# A nanobody against a bacterial acyl-CoA thioesterase

A lone tryptophan, set in a β-strand among valines and arginines, was the landmark of the site on this target, a bacterial acyl-CoA thioesterase. The binder was a nanobody, mutated one residue at a time, and each candidate was compared with the parent, the best design up to that point. Nothing was measured in a laboratory: every structure was computed, and every effect was judged from the predicted interface.

Target sequence: MFEVKTRVNLSHTDAAGVVFFPRHLELAHIAFEELMRHLGWGIEGMLTDGRWLLPVVRVEADYRHPLRMGDALSIRIVPARLGESSFTLRSSLMLDETLASEIHTWHVFLDADDKRPRPLPDSLRKGLSALQD

Starting nanobody: QVKLEESGGGLVQAGGSLRLSCAASGSTDSFAGMGWFRQAPGKEREFVADIILSSGSTYYADSVKGRFTIYRDNYKNTVYLQMNSLKPEDTAVYYCNAFDYESETEYWGQGTQVTVSS

Numbering ran sequentially along each chain, without an antibody numbering scheme. The landmark was the target's Trp106, accompanied in the strands by Val57, Arg58, Arg81, Ser86 and Val108. One target loop supplied Gly83, Glu84 and Ser85, and another supplied Asp114, Lys115, Arg116 and Pro117. The nanobody met this surface with its three CDR loops and with the framework residues Phe37, Phe47 and Trp108.

## Candidate 1: Ala32→Ile

Ala32→Ile, in CDR1, reduced predicted binding. The alanine's methyl group had rested against the target's Val57, whereas the isoleucine variant could not be placed with confidence. Isoleucine is chemically suited to a valine neighbour, so its branched bulk was the likelier problem. The starting design remained the parent.

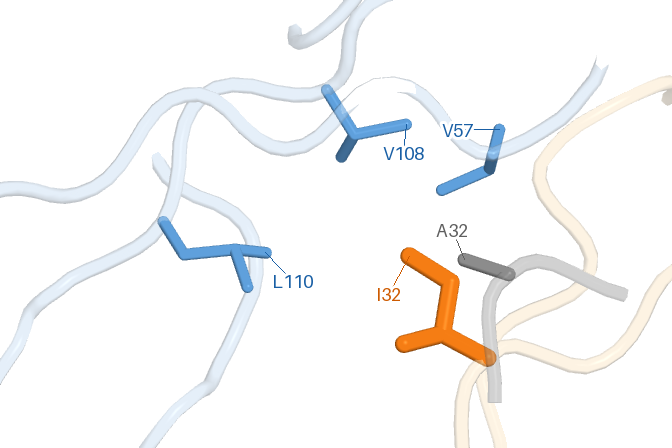
Ala32→Ile near the target's Val57, Val108 and Leu110, with the old side chain in gray, the new one in orange and target residues in blue. Each close-up shows one of several predicted models, with close polar atoms joined by dashes; the discussion ignores those that don't recur across predictions.

## Candidate 2: Glu104→Arg

With Glu104→Arg in CDR3, the modelled interaction became much weaker. The glutamate had formed a salt bridge with the target's Arg81, lain against Gly83 and Glu84, and hydrogen-bonded to Ser86 and the backbone of Glu84 and Ser85. No reliable pose emerged for the variant, and it was dropped. Arginine probably failed to replace a hydrogen-bond acceptor while also bringing positive charge toward Arg81.

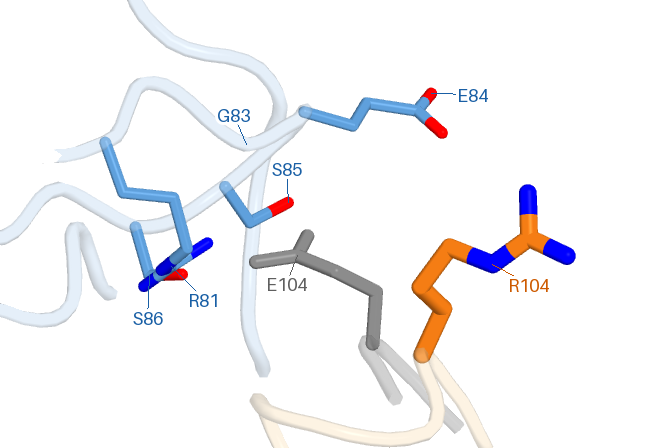
Glu104→Arg, laid onto the parent's pose, with the target's Arg81 and Gly83 to Ser86.

## Candidate 3: Tyr101→Glu

Predicted binding fell sharply when Tyr101 in CDR3 became glutamate. The tyrosine had packed against the target's Val57, Arg58 and Trp106, while its backbone hydrogen-bonded to Arg81 and Ser86. The variant's position on the target was uncertain. Nearby arginines might seem to invite an acid, but the broad, nonpolar face of a ring apparently mattered more, and tyrosine stayed.

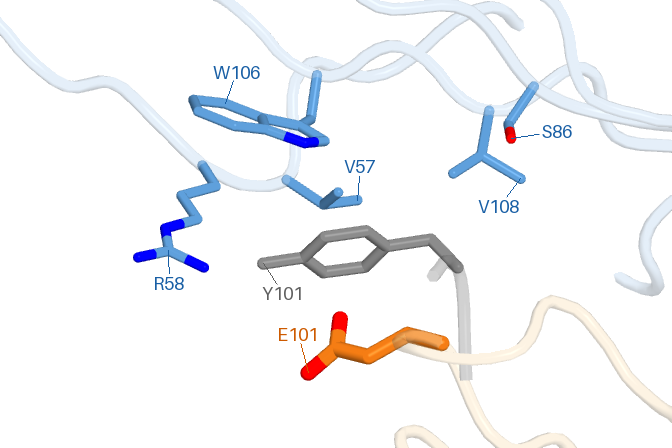
Tyr101→Glu beside the target's Val57, Arg58, Ser86, Trp106 and Val108.

## Candidate 4: Glu104→Gln

Glu104→Gln greatly reduced predicted binding and was discarded. The glutamate's links to the target's Arg81 and the Gly83 to Ser86 segment gave way to a complex with no dependable geometry. Glutamine has nearly the same shape, but it is neutral and exchanges an acceptor oxygen for a donor group. The result suggested that the carboxylate itself was needed.

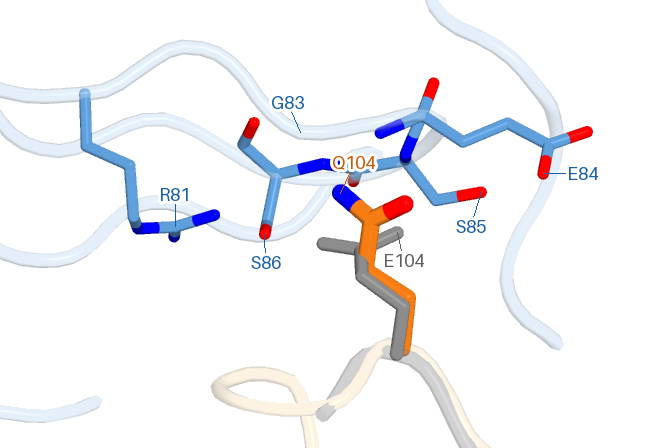
Glu104→Gln, superimposed on the parent's pose, beside the target's Arg81 and Gly83 to Ser86.

## Candidate 5: Glu106→Tyr

Replacing the nanobody's Glu106, in CDR3, with tyrosine made the modelled interaction far weaker. The glutamate had paired with the target's Arg116 in a salt bridge and leaned on Pro117. Aromatic rings can stack on both arginine and proline, yet no convincing arrangement was found. Losing the charge pair plausibly accounted for this, and the parent was retained.

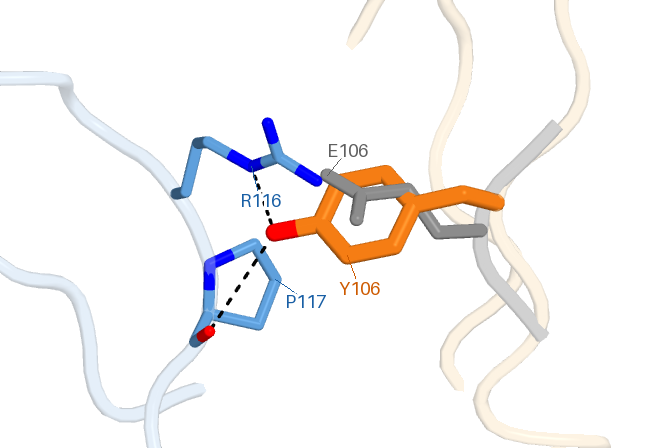
Glu106→Tyr next to the target's Arg116 and Pro117.

## Candidate 6: Ala32→Pro

Ala32→Pro brought a large reduction in predicted binding. Where alanine had touched the target's Val57, the proline variant had no well-defined fit. Proline restricts the backbone and removes its amide hydrogen, which may have distorted CDR1. Together with the isoleucine result, this pointed to a position with little tolerance for more than alanine, which was kept.

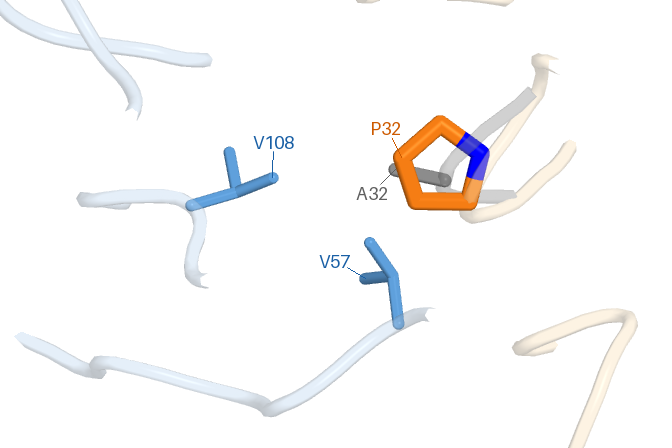
Ala32→Pro, laid onto the parent's pose, near the target's Val57 and Val108.

## Candidate 7: Glu104→Leu

The modelled interaction weakened greatly with Glu104→Leu, and the candidate was set aside without a trustworthy pose. Leucine could offer neither the glutamate's salt bridge to the target's Arg81 nor its side-chain hydrogen bonds around Glu84, Ser85 and Ser86. Hydrocarbon in this spot would presumably have covered polar groups without giving them partners.

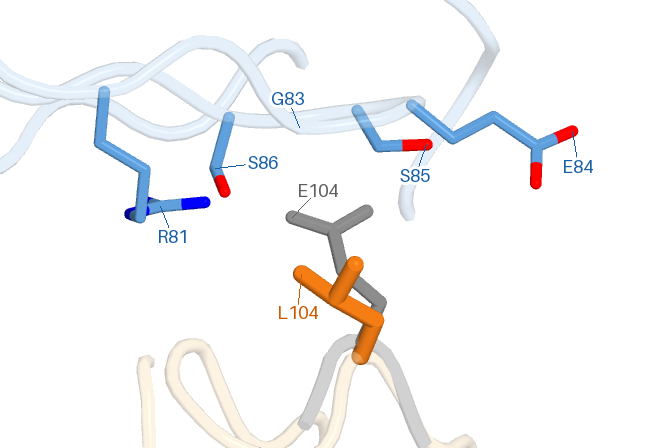
Glu104→Leu, placed on the parent's pose, with the target's Arg81 and Gly83 to Ser86.

## Candidate 8: Phe99→Tyr

Phe99→Tyr, in CDR3, improved predicted binding, and the candidate became the parent. The tyrosine packed on the target's Val108 and Pro117, just as phenylalanine had, and the nanobody's Tyr101 now reached Val108 as well. No hydrogen bond appeared for the added hydroxyl, so the gain may have come from the loop settling more closely onto the nonpolar surface.

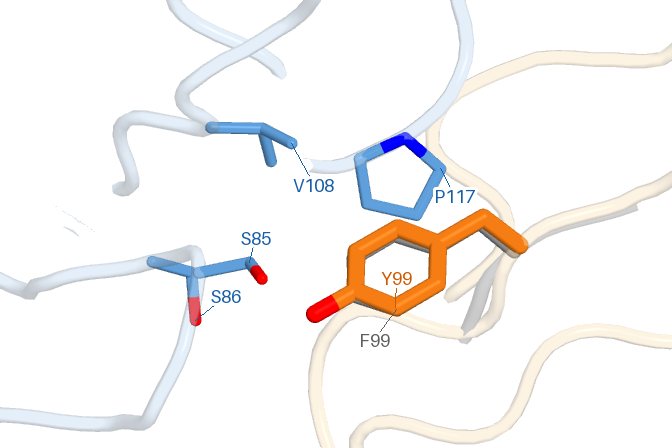
Phe99→Tyr among the target's Ser85, Ser86, Val108 and Pro117.

## Candidate 9: Tyr99→Glu

Tyr99→Glu left predicted binding far below that of the new parent. The ring had covered the target's Val108 and Pro117, and without it the nanobody could not be docked reliably. A carboxylate is costly to remove from water, and neither of those side chains could compensate it, a likely reason for the loss. Tyr99 was retained.

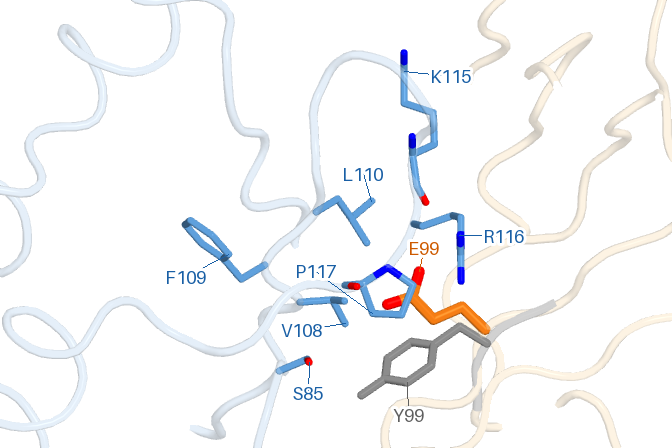
Tyr99→Glu, laid onto the parent's pose, with the target's Ser85, Val108 to Leu110 and Lys115 to Pro117.

## Candidate 10: Glu104→Leu

Tried in the parent carrying Tyr99, Glu104→Leu again made the modelled interaction much weaker and was rejected. The glutamate had still been engaging the target's Arg81 and Gly83 to Ser86, and the leucine variant once more lacked a credible pose. Better packing elsewhere in CDR3 apparently could not make up for this polar anchor.

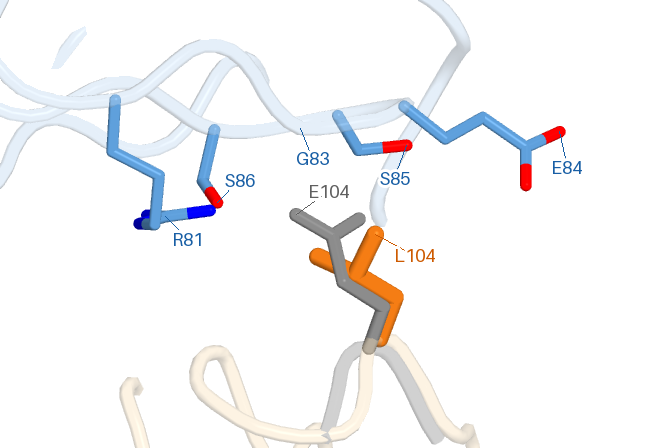
Glu104→Leu, overlaid on the parent's pose, beside the target's Arg81 and Gly83 to Ser86.

## Candidate 11: Tyr101→Phe

The modelled interaction grew stronger with Tyr101→Phe, which was carried forward alongside Tyr99. Phenylalanine preserved the packing on the target's Val57, Arg58, Trp106 and Val108, although the hydrogen bond from the residue's backbone to Ser86 was no longer seen. The contacts alone did not explain the gain. The tyrosine hydroxyl had shown no partner on the target, so a fully nonpolar ring may have been easier to bury.

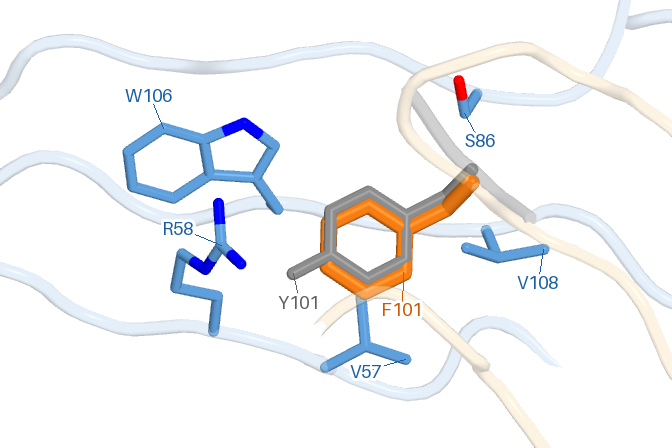
Tyr101→Phe against the target's Val57, Arg58, Ser86, Trp106 and Val108.

## Candidate 12: Glu106→Arg

Predicted binding was severely reduced by the nanobody's Glu106→Arg. The glutamate had held the target's Arg116 in a salt bridge and touched Pro117, while the variant adopted no clear binding mode. Like charges would have faced each other, but since neutral tyrosine had also fared badly, loss of the acid was the simpler explanation for both. The parent stood.

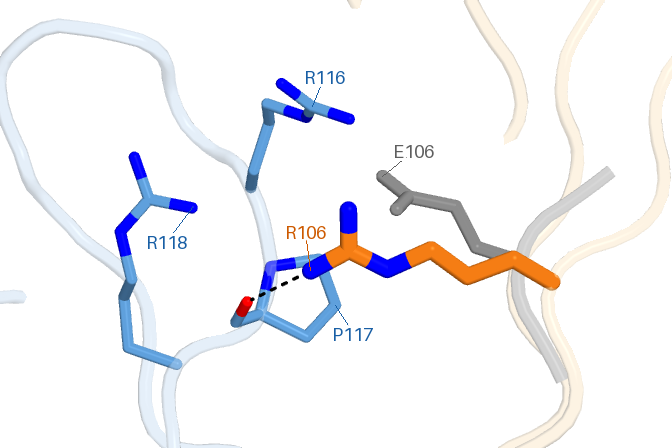
Glu106→Arg near the target's Arg116, Pro117 and Arg118.

## Candidate 13: Gly33→Asn

Changing Gly33 in CDR1 to asparagine improved predicted binding. Glycine had made no consistent contact with the target, whereas asparagine hydrogen-bonded to the backbone of the target's Lys115. Its short amide side chain seemed to bridge a gap to an available polar group. The new parent carried Asn33, Tyr99 and Phe101.

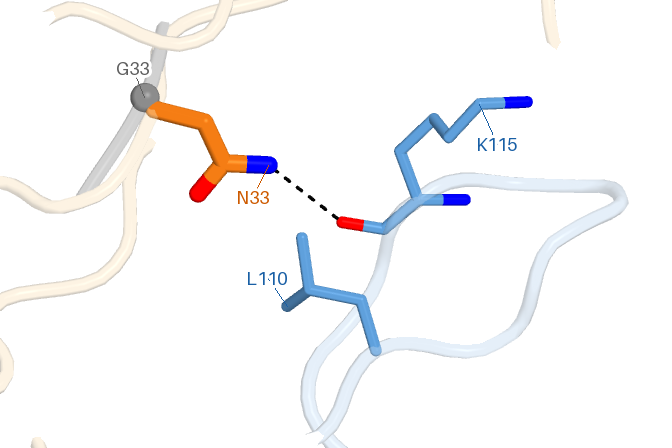
Gly33→Asn beside the target's Leu110 and Lys115.

## Candidate 14: Tyr99→His

With Tyr99→His, the modelled interaction was far weaker, and tyrosine stayed. Histidine still touched the target's Pro117 but lost Val108. The nanobody's Ala32, which in this parent also rested on Val108, lost that contact too. The smaller, more polar ring probably could not fill the space that phenylalanine and tyrosine had occupied, so aromatic character alone seemed insufficient.

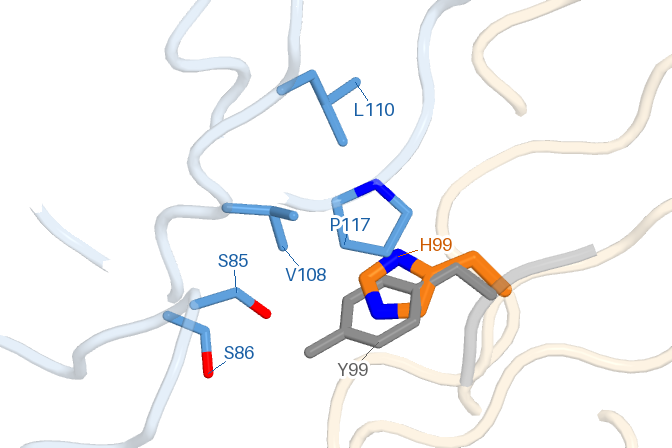
Tyr99→His with the target's Ser85, Ser86, Val108, Leu110 and Pro117.

## Candidate 15: Asp50→Gln

Asp50→Gln, in CDR2, reduced predicted binding and was not adopted. Aspartate had packed against the target's Lys115; glutamine kept that contact and added a hydrogen bond to the lysine's backbone. The contacts therefore did not account for the loss. Removing a negative charge near the lysine may have cost more than the new bond returned, although no salt bridge had been seen there.

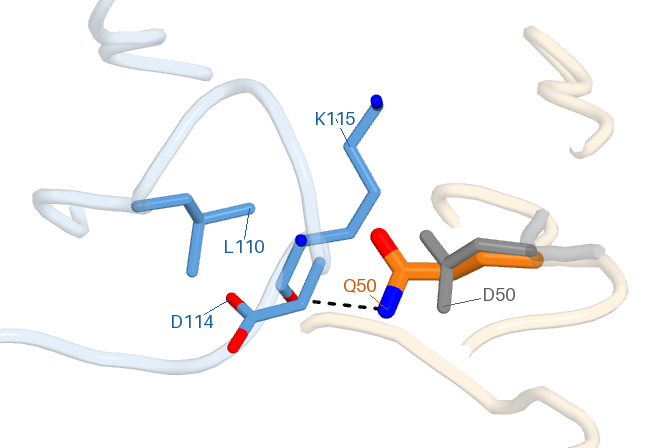
Asp50→Gln near the target's Leu110, Asp114 and Lys115.

## Candidate 16: Glu104→Leu

In the parent with Asn33, Tyr99 and Phe101, Glu104→Leu cut predicted binding steeply and was again discarded. By now the glutamate showed no salt bridge to the target's Arg81. It lay against Gly83 and Glu84 and hydrogen-bonded to Ser86 and the backbone of Glu84, Ser85 and Ser86. That leucine still gave no secure pose suggested that these hydrogen bonds mattered even without the charge pair.

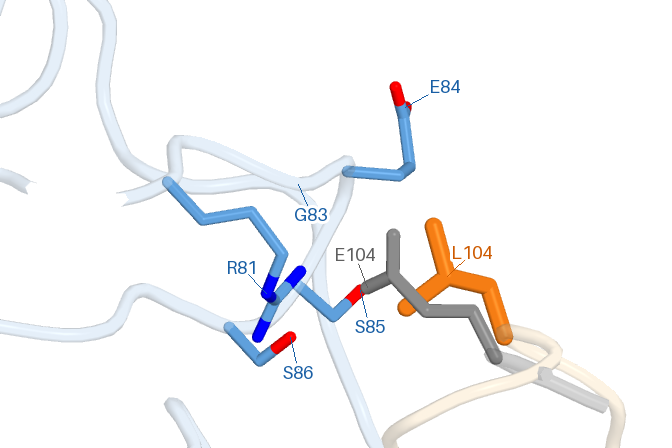
Glu104→Leu, set onto the parent's pose, with the target's Arg81 and Gly83 to Ser86.

## Candidate 17: Asn33→Asp

Asn33→Asp weakened the modelled interaction, so asparagine was kept. The hydrogen bond to the backbone of the target's Lys115 dwindled to a marginal contact, and the nanobody's Glu104 lost its bond to the backbone of Ser86. Aspartate matches asparagine in shape but normally cannot donate a side-chain hydrogen bond, which implied that the amide had been donating to a backbone carbonyl.

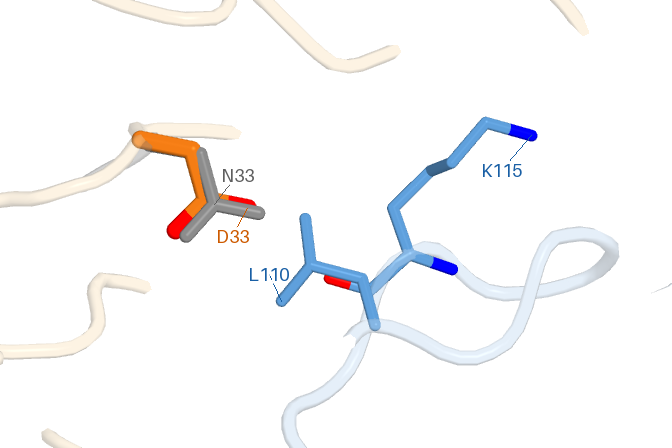
Asn33→Asp next to the target's Leu110 and Lys115.

## Candidate 18: Ile52→Leu

Predicted binding was essentially unchanged by Ile52→Leu in CDR2. Isoleucine had only grazed the target's Pro55 and Leu110, while leucine packed on Pro55. Exchanging one hydrophobic isomer for another seemed to shift a minor contact without adding much, and the parent was retained.

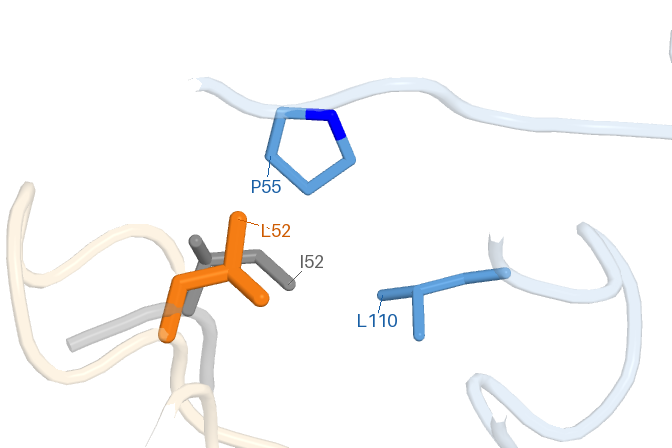
Ile52→Leu near the target's Pro55 and Leu110.

## The resulting design

The best design was candidate 13, which combined Gly33→Asn, Phe99→Tyr and Tyr101→Phe. Its predicted binding was greatly improved over the start, and its interface was modelled with confidence.

Final nanobody: QVKLEESGGGLVQAGGSLRLSCAASGSTDSFANMGWFRQAPGKEREFVADIILSSGSTYYADSVKGRFTIYRDNYKNTVYLQMNSLKPEDTAVYYCNAYDFESETEYWGQGTQVTVSS

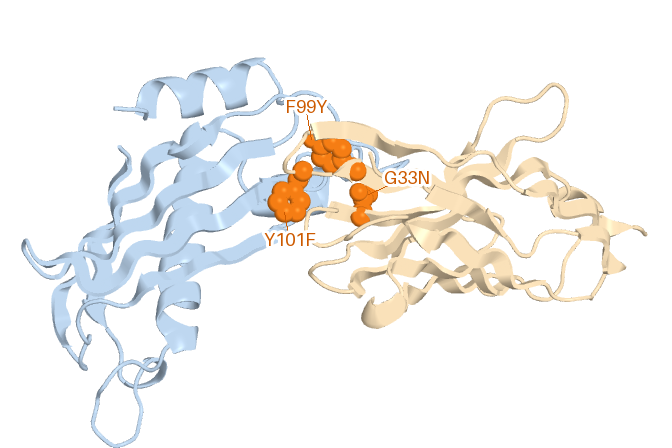
The whole final complex, with the target in pale blue, the nanobody in pale orange and the side chains that differ from the start as orange spheres.

## What the target asked of a binder

The predictions favored a CDR3 with aromatic rings held between acidic anchors. Binder position 99 needed a six-membered ring against the target's Val108 and Pro117, with tyrosine ahead of phenylalanine. Position 101 did best with phenylalanine on Val57, Arg58, Trp106 and Val108. The binder's Glu104 supplied hydrogen bonds to the target's Glu84 to Ser86, and its Glu106 paired with the target's Arg116. Neither tolerated any replacement tried.

Around this core, the models preferred a small alanine at binder position 32, an amide at 33 to reach the backbone of the target's Lys115, and aspartate over glutamine at 50. Position 52 accepted isoleucine or leucine. The salt bridge from the binder's Glu102 to the target's Arg58 persisted, as did the framework packing on Asp114 to Arg116, but neither was tested by mutation.

The changes to avoid, according to the predictions, were neutralizing or reversing the charges at binder positions 104 and 106, putting an acid in place of either ring or of Asn33, shrinking ring 99 to histidine, and introducing branched bulk or proline at 32.